The target was a pyridoxamine 5'-phosphate oxidase N-terminal domain-containing protein from Bacillota.

Target sequence: MKKVLEVLGSVDVFYLATSVDGKPNVRPFDVHTDFEGKVYLVTKKQKNVYKELKENPYVAVARATGHGYFRIYGQLIEDDRREAREKMYNDNVELCKGKYEVDDETTAVFYFKDATLNLMEHGKDPIVIKF

Starting minibinder sequence: SVAARVDDLEIVHAHLQALVAGLTPVDSDLEDFQRIVRRNVVGAAQRIARDGRASGELTPDLARRLARVEAAGYELLATLARLAAEQERLRRHH

The predicted pose of the binder on its target:
């Protein structure tokens, strides 16, 4: 878990791929947190990504950097508890304020389930972490 | 290092540019792209330049590359603003 958070925290932006009926889509994400030993992302219920995740939870994350890349494969599962939304907000106030409000009934948080991180750094052996 | 941060920023810009090129006025992600480009391309270029001046690590080459990425970020924001204005016109006239 510590290494996964270190890798995600080392970049400002990462790219989340979803698919529905064999049709993929991809977009940038920039907010994450940890809660109850899991890694969380946030979106709004009116976004296409929310609907896509509810229909098909299997996702990929990718991010190339100047010194390698990482990928995450797994599922994203909605957690509709207020305390999960609150943890996201409190850890990311600047990014959440005015957009991902805890009690506006449209903010949704998702955690990674059965996920695998593959980290490939130049000049180093691959790292594989399940989380 | 400042050099590593500039390398990474150029990669982020290239990826966001490619994604923005595929956007249409009906895309539900336009606002997110505007926020992310503003913060993570334009803002990042400015922060890296500031940090590099403070640390003494900002070479003339790195400064030129950061200025180029910042300018390219503003070009992406202009494209996104045009798409967002069209999206608003479509919504009002549906």
């Amino acid at each position: 878990m510590k290494k996964v958070l270190e890798v995600l925290g080392s970049v400002d932006v990462f790219y989340l791929a979803t698919s529905v009926d064999g049709k993929p889509n991809v977009r940038p994400f920039d907010v994450h947190t940890d809660f109850e030993g899991k890694v969380y992302l946030v979106t709004k219920k009116q976004k296409n990504v929310y609907k896509e995740l509810k229909e098909n939870p299997y996702v990929a994350v990718a991010r190339a950097t100047g010194h390698g890349y990482f990928r995450i494969y797994g599922q994203l599962i909605e957690d509709d508890r207020r305390e999960a939304r609150e943890k996201m907000y409190n850890d990311n106030v600047e990014l959440c304020k005015g957009k991902y409000e805890v009690d506006d009934e449209t903010t949704a948080v998702f955690y990674f389930k059965d996920a695998t991180l593959n980290l490939m750094e130049h000049g180093k052996d691959p790292i594989v972490i399940k989380f | 290092s400042v050099a590593a941060r500039v390398d990474d920023l150029e990669i982020v810009h290239a990826h966001l540019q490619a994604l923005v090129a595929g956007l249409t006025p009906v895309d539900s992600d336009l606002e997110d792209f505007q926020r992310i480009v503003r913060r993570n391309v334009v803002g990042a270029a400015q922060r890296i330049a500031r940090d590099g001046r403070a640390s003494g690590e900002l070479t003339p080459d790195l400064a030129r590359r950061l200025a180029r990425v910042e300018a390219a970020g503003y070009e992406l924001l202009a494209t996104l603003a045009r798409l967002a204005a069209e999206q608003e016109r479509l919504r009002r006239h549906h």

All structures and binding outcomes were computed from predicted complexes rather than measured.

## Mutant 1: L16S, D29P, D32N, F33Y

In the starting design, the first baseline, binder L16 and F33 lay against target P28, binder D29 against target R27, and binder D32 formed salt bridges with target K47 and K99. When L16S, D29P, D32N and F33Y were modeled, the complex was greatly destabilized, and the baseline stood. No reliable pose emerged. Losing both hydrophobic bulk and negative charge may have hurt, but no single mutation could be blamed.

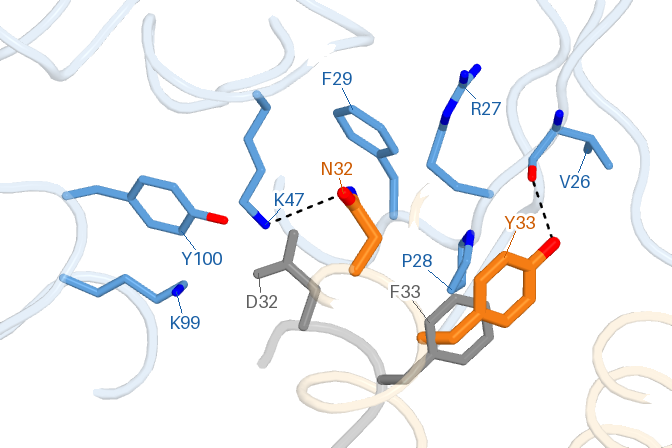
D32N and F33Y near target P28, K47 and K99, with old side chains gray, new ones orange and target residues blue. In every panel, a dashed line is a polar contact in that particular model; some don't hold up in repeat predictions, and the text doesn't count them.

## Mutant 2: L16V

L16V shortened the helix 1 side chain that rested on target P28. Predicted binding suffered, and the mutation was dropped. The valine only grazed target Y15. Binder V12 gained contact with target V13 while binder N40 lost it, and binder S28 lost its hydrogen bond to target N48. Valine was probably too short to reach the proline ring.

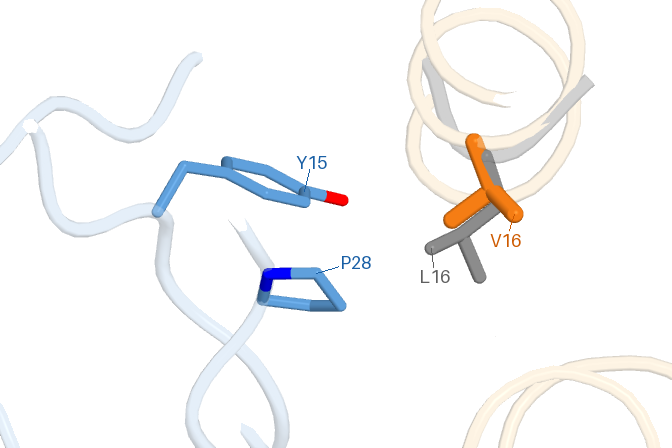
L16V with target Y15 and P28.

## Mutant 3: D8L, L16N, D29E, F33W

Binder D8 had formed a salt bridge with target R63, binder D29 had touched target R27, and binder L16 and F33 had met target P28. With D8L, L16N, D29E and F33W included, the binder was expected to fall far below the baseline. It could not be placed with confidence, so contacts offered no explanation.

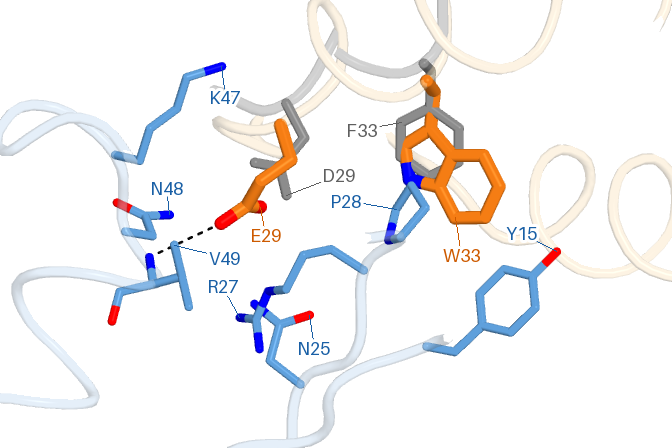
D29E and F33W near target R27, P28 and K47.

## Mutant 4: D7Y, D8E, I36W, R39P

In binder helix 1, D7 had no steady partner and D8 paired with target R63. In helix 2, I36 sat against target V13, P28 and D30, and R39 paired with target E94 while leaning on L95. In terms of predicted binding, the mutations made the binder far inferior to the baseline. The pose was uncertain; proline may have disrupted the helix, or tryptophan crowded a snug site.

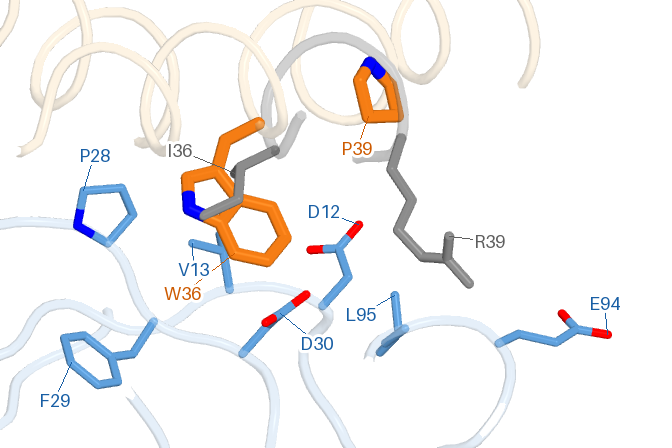
I36W and R39P near target V13, P28, D30, E94 and L95.

## Mutant 5: D7R, V12F, G22E, S28D

Binder D7 and G22 had no lasting contacts, and V12 brushed target Y15 and R63. S28, in the binder's loop, hydrogen-bonded to target K47 and N48. The computed verdict was essentially unchanged binding, so the baseline stayed.

Binder R7 reached target G66, F12 covered target V13, Y15 and R63, D28 settled against target K47 and N48, and E22 stayed free. Binder D29 gained a salt bridge to target K47 and binder D8 met target T65, but binder I11, H15 and L16 each lost some packing. Gains and losses may have cancelled.

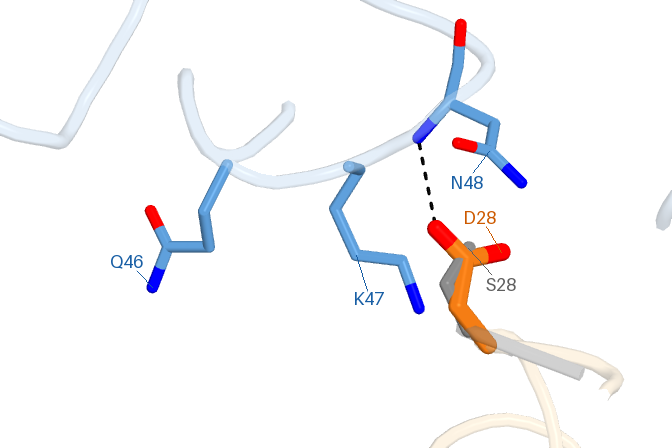
S28D with target Q46, K47 and N48.

## Mutant 6: F33Y

F33Y added a hydroxyl to the helix 2 ring that lay against target P28. When it was modeled, the complex was stabilized, and this mutant became the baseline. Tyrosine kept the same contact, as suits an aromatic ring beside a proline. No new hydrogen bond appeared, so the contacts did not explain the gain.

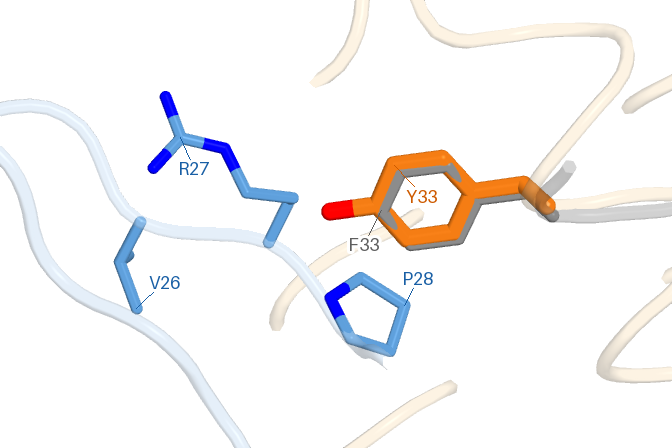
F33Y with target V26, R27 and P28.

## Mutant 7: V12F, S28D

Binder V12 only skimmed target Y15 and R63, and the backbone of binder S28 hydrogen-bonded to target K47. With V12F and S28D, predicted binding improved, and both joined F33Y in the baseline.

Binder F12 spread over target V13, Y15 and R63. Binder D28 kept the backbone bond, nestled against target K47 and N48, and bonded to the latter's backbone. Binder D29 gained a salt bridge to target K47, though binder L16 slipped off target P28. The ring plausibly filled space that valine left open, and an acidic loop may have suited the basic patch, but neither mutation was tested alone. The pair had brought no net gain in mutant 5, alongside D7R and G22E and without F33Y, so context seemed to matter.

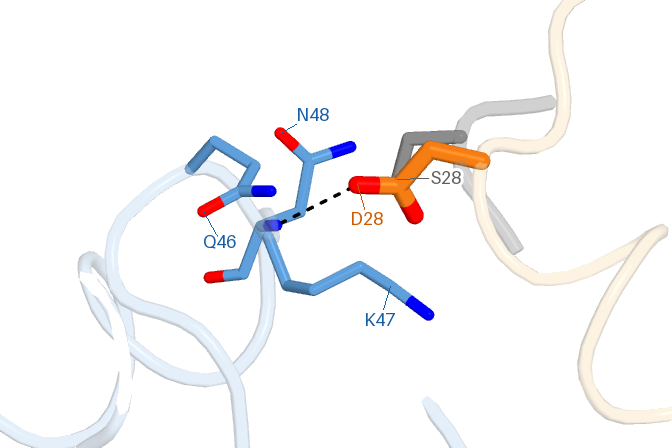
S28D beside target Q46, K47 and N48.

## Mutant 8: H15I

H15I replaced a helix 1 histidine that lightly touched target Y15 and A64. As long as it was included, the binder was predicted to underperform the baseline by a wide margin. Isoleucine rested on target Y15, while binder I36 lost contact with target D30. These small shifts hardly explained so large a drop, though a nonpolar, beta-branched side chain may have fitted poorly here.

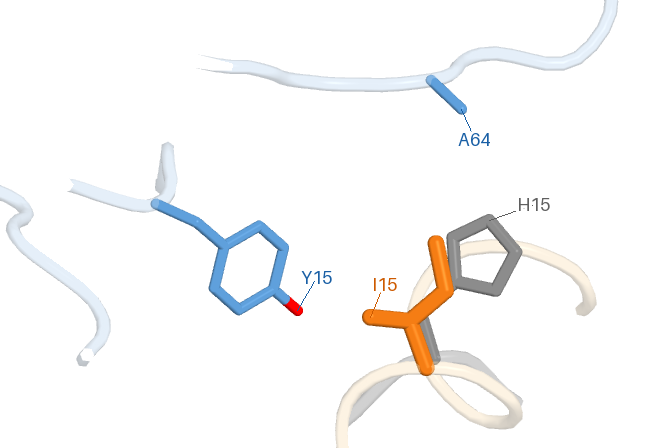
H15I with target Y15 and A64.

## Mutant 9: D8Q, I11L, D32E, R39W

Binder D8 now hydrogen-bonded to the backbone of target G66, and binder I11 lay on target A64 and T65. Binder D32 paired with target K47 and K99, and binder R39 engaged target E94 and L95. For binding the target, the mutant was predicted to be far inferior to the baseline. No dependable pose was found. Removing the charge opposite target E94 was one possible cause among several.

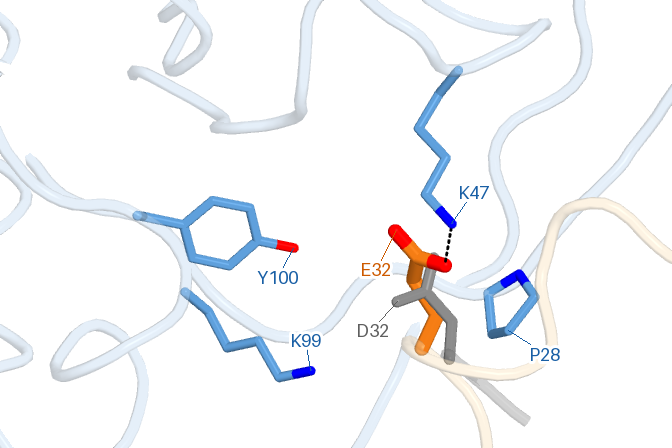
D32E with target P28, K47, K99 and Y100.

## Mutant 10: A3E, L16E

Binder A3 had no steady contact, and binder L16 only grazed target Y15. The verdict on A3E and L16E was reduced predicted binding, and neither was kept. Binder E3 found no partner, while E16 touched and hydrogen-bonded to target Y15. That bond may not have repaid the cost of putting a charge beside a largely nonpolar surface, although A3E could also have contributed.

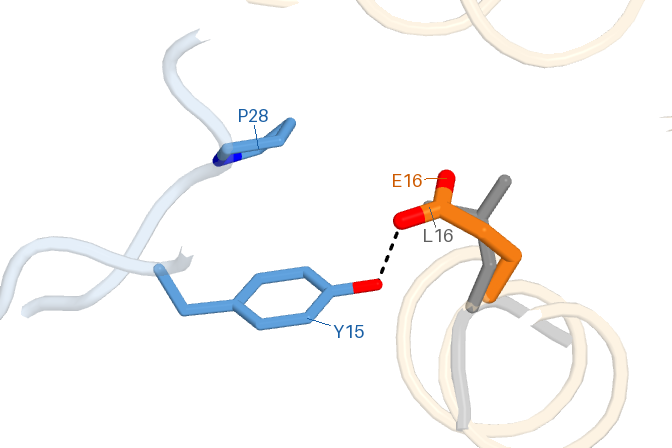
L16E with target Y15 and P28.

## Mutant 11: D8N, H15M, D28A, I36Q

Binder D8 had bonded to target G66, H15 had brushed target Y15 and A64, D28 had held target K47 and N48, and I36 had covered target V13, P28 and D30. When the mutations were modeled, the complex was severely destabilized relative to the baseline. The binder's position was unresolved. Trimming the loop aspartate and making a central hydrophobic residue polar were both plausible costs.

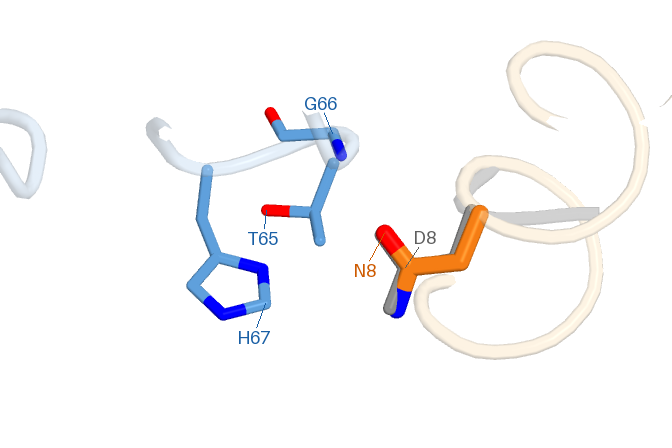
D8N, laid onto the earlier design's pose, with target T65, G66 and H67.

## Mutant 12: I11N, R35H, R39Y, N40Y

Binder I11 rested on target A64 and T65, binder R35 and R39 formed salt bridges with target D30 and E94 respectively, and binder N40 bonded to target D12 and touched V13. On this combination, predicted binding suffered badly, and the baseline held.

Binder N11 merely skimmed target G66. Binder H35 and Y40 hydrogen-bonded to target D30, and Y39 to target E94, while binder F12 lost its packing with target Y15 and binder D28 with target K47. Neutral hydrogen bonds were probably poor substitutes for the salt bridges and hydrophobic contact given up.

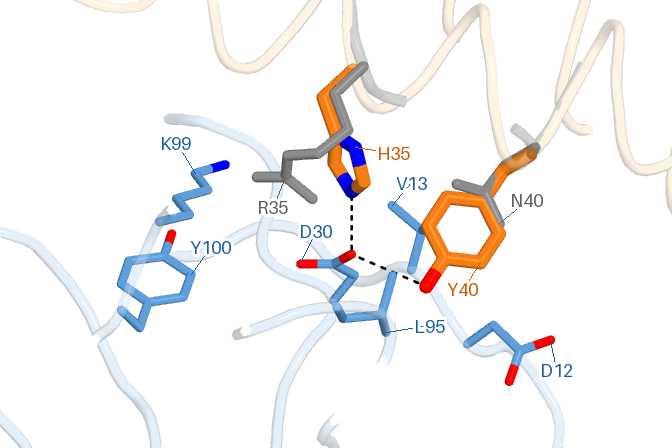
N40Y and R35H near target D12, V13, D30 and K99.

## Mutant 13: D8Y

D8Y replaced the helix 1 aspartate that bonded to the backbone of target G66. With it included, the binder was expected to trail far behind the baseline. This mutation alone left the model without a trustworthy pose, suggesting that the site needed a small hydrogen-bonding group or had no room for a ring.

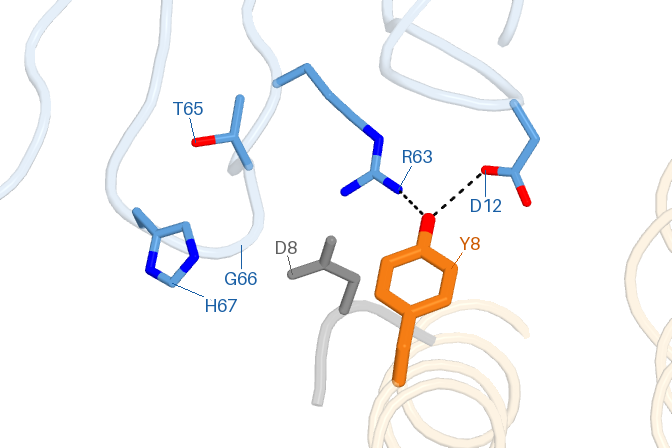
D8Y near target R63, T65, G66 and H67.

## Mutant 14: H15V, L19Y, D28T, D29E

Binder H15 grazed target Y15 and A64, and binder L19 leaned on that same tyrosine. In the binder's loop, D28 held target K47 and N48, and D29 met target R27 and K47. In terms of modeled binding, the mutations left the binder far inferior to the baseline. Contacts could not be assigned. Valine was beta-branched like the isoleucine of mutant 8, but any of the changes could have contributed.

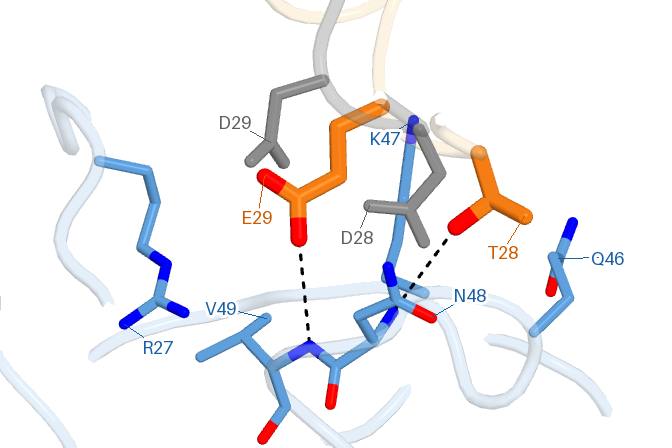
D28T and D29E near target R27, K47 and N48.

## Mutant 15: I11M, D28N

Binder I11 lay against target A64 and T65, and binder D28 against target K47 and N48. The computed verdict on I11M and D28N was reduced binding, so both were set aside. Methionine kept the same partners, and asparagine added a bond to the backbone of target Q46, but binder D29 lost its salt bridge to target K47. A less acidic loop may have held that lysine less well, though I11M was not ruled out.

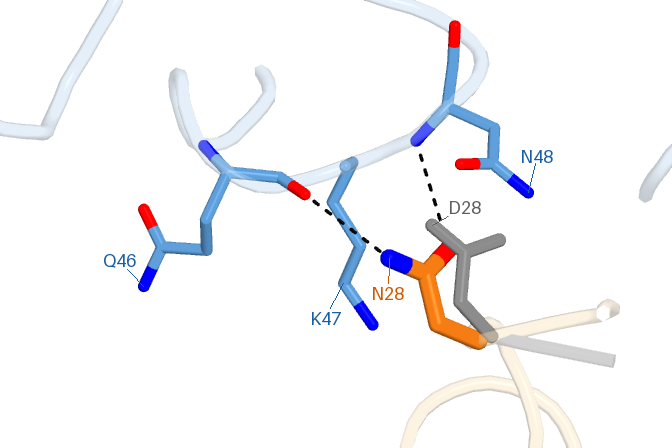
D28N with target Q46, K47 and N48.

## Mutant 16: D7R, D8E, P25E, L90R

Of binder D7, D8, P25 and L90, only D8 had a steady partner, the backbone of target G66. When the mutations were modeled, the complex was destabilized, and the baseline remained. Binder E8 kept that bond and touched target T65, while the other new residues made no lasting contact. Binder I11 lost target A64, and binder F12 lost target Y15. The longer glutamate may have nudged helix 1 out of place.

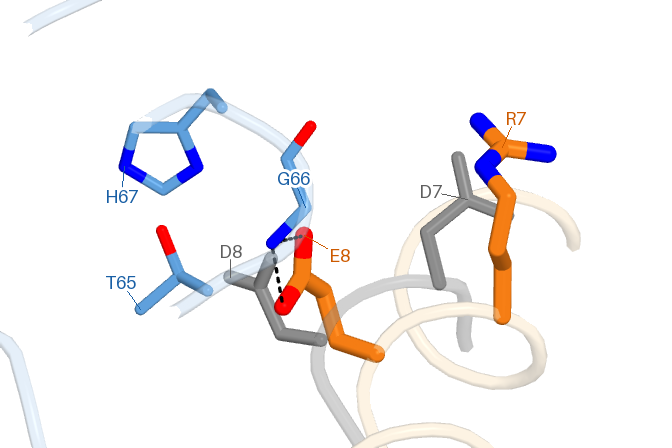
D8E and D7R with target T65, G66 and H67.

## Mutant 17: D7L, H15Q, L16M, D27N

Binder D7 and D27 lacked steady contacts, H15 brushed target Y15 and A64, and L16 barely reached target Y15. As for predicted binding, it improved with D7L, H15Q, L16M and D27N, and all were carried into the baseline.

Binder L7 lay on target G66. Binder Q15 fitted against target Y15 and A64, hydrogen-bonding to the tyrosine and to the alanine's backbone. Binder M16 restored contact with target P28, and binder N27 stayed free. Glutamine's amide and methionine's flexible reach probably tightened a loose stretch of interface, but their shares could not be separated.

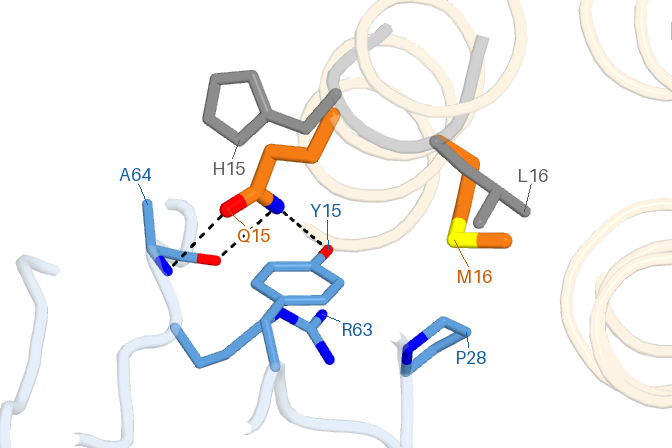
H15Q and L16M with target Y15, P28, R63 and A64.

## Mutant 18: M16F

M16F put a ring in place of the methionine resting on target P28. As long as it was included, the binder was predicted to bind far more weakly than the baseline. Phenylalanine touched target Y15 and P28, but binder D29 and R39 lost their salt bridges to target R27 and E94 respectively. The rigid ring may have shifted the binder at the expense of distant charge pairs.

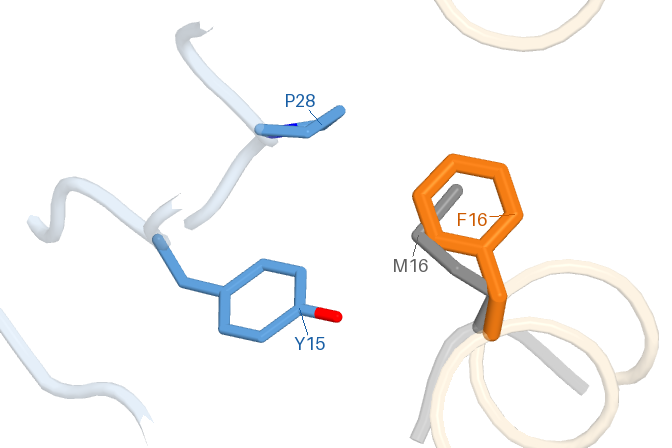
M16F with target Y15 and P28.

## Final design and target preferences

The best design was mutant 17, carrying D7L, V12F, H15Q, L16M, D27N, S28D and F33Y. Its predicted binding was far better than that of the start, and its interface was modeled with confidence.

Final sequence: SVAARVLDLEIFHAQMQALVAGLTPVNDDLEDYQRIVRRNVVGAAQRIARDGRASGELTPDLARRLARVEAAGYELLATLARLAAEQERLRRHH

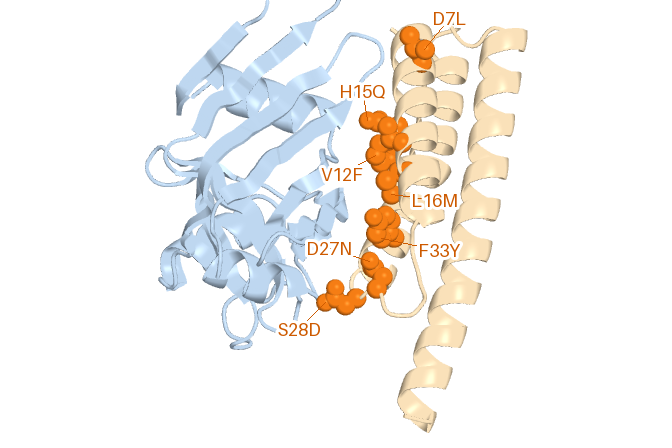
The whole final complex, with the target pale blue, the binder pale orange and side chains that differ from the start as orange spheres.

In binder helix 1, the predictions favored hydrophobic side chains at 7, 11, 12 and 19, covering target V13, Y15 and R63 through G66, with a ring at 12. Among these they favored a short aspartate at 8, a hydrogen-bonding glutamine at 15, and a flexible methionine at 16 reaching target P28. In helix 2, binder Y33 and I36 completed the packing around that proline.

Around this core they favored complementary charge: aspartates at binder 28, 29 and 32 facing the basic patch of target R27, K47 and K99, and arginines at binder 35 and 39 facing target D30 and E94. Most of these preferences rested on grouped mutations, with F33Y the only gain isolated.

The clearest things to avoid, by prediction, were tyrosine at binder position 8, isoleucine at 15, and either a short valine or a bulky phenylalanine at 16. Combined mutants also argued against a charge at 16, polar replacements at 11 or 36, and trading salt bridges for neutral contacts.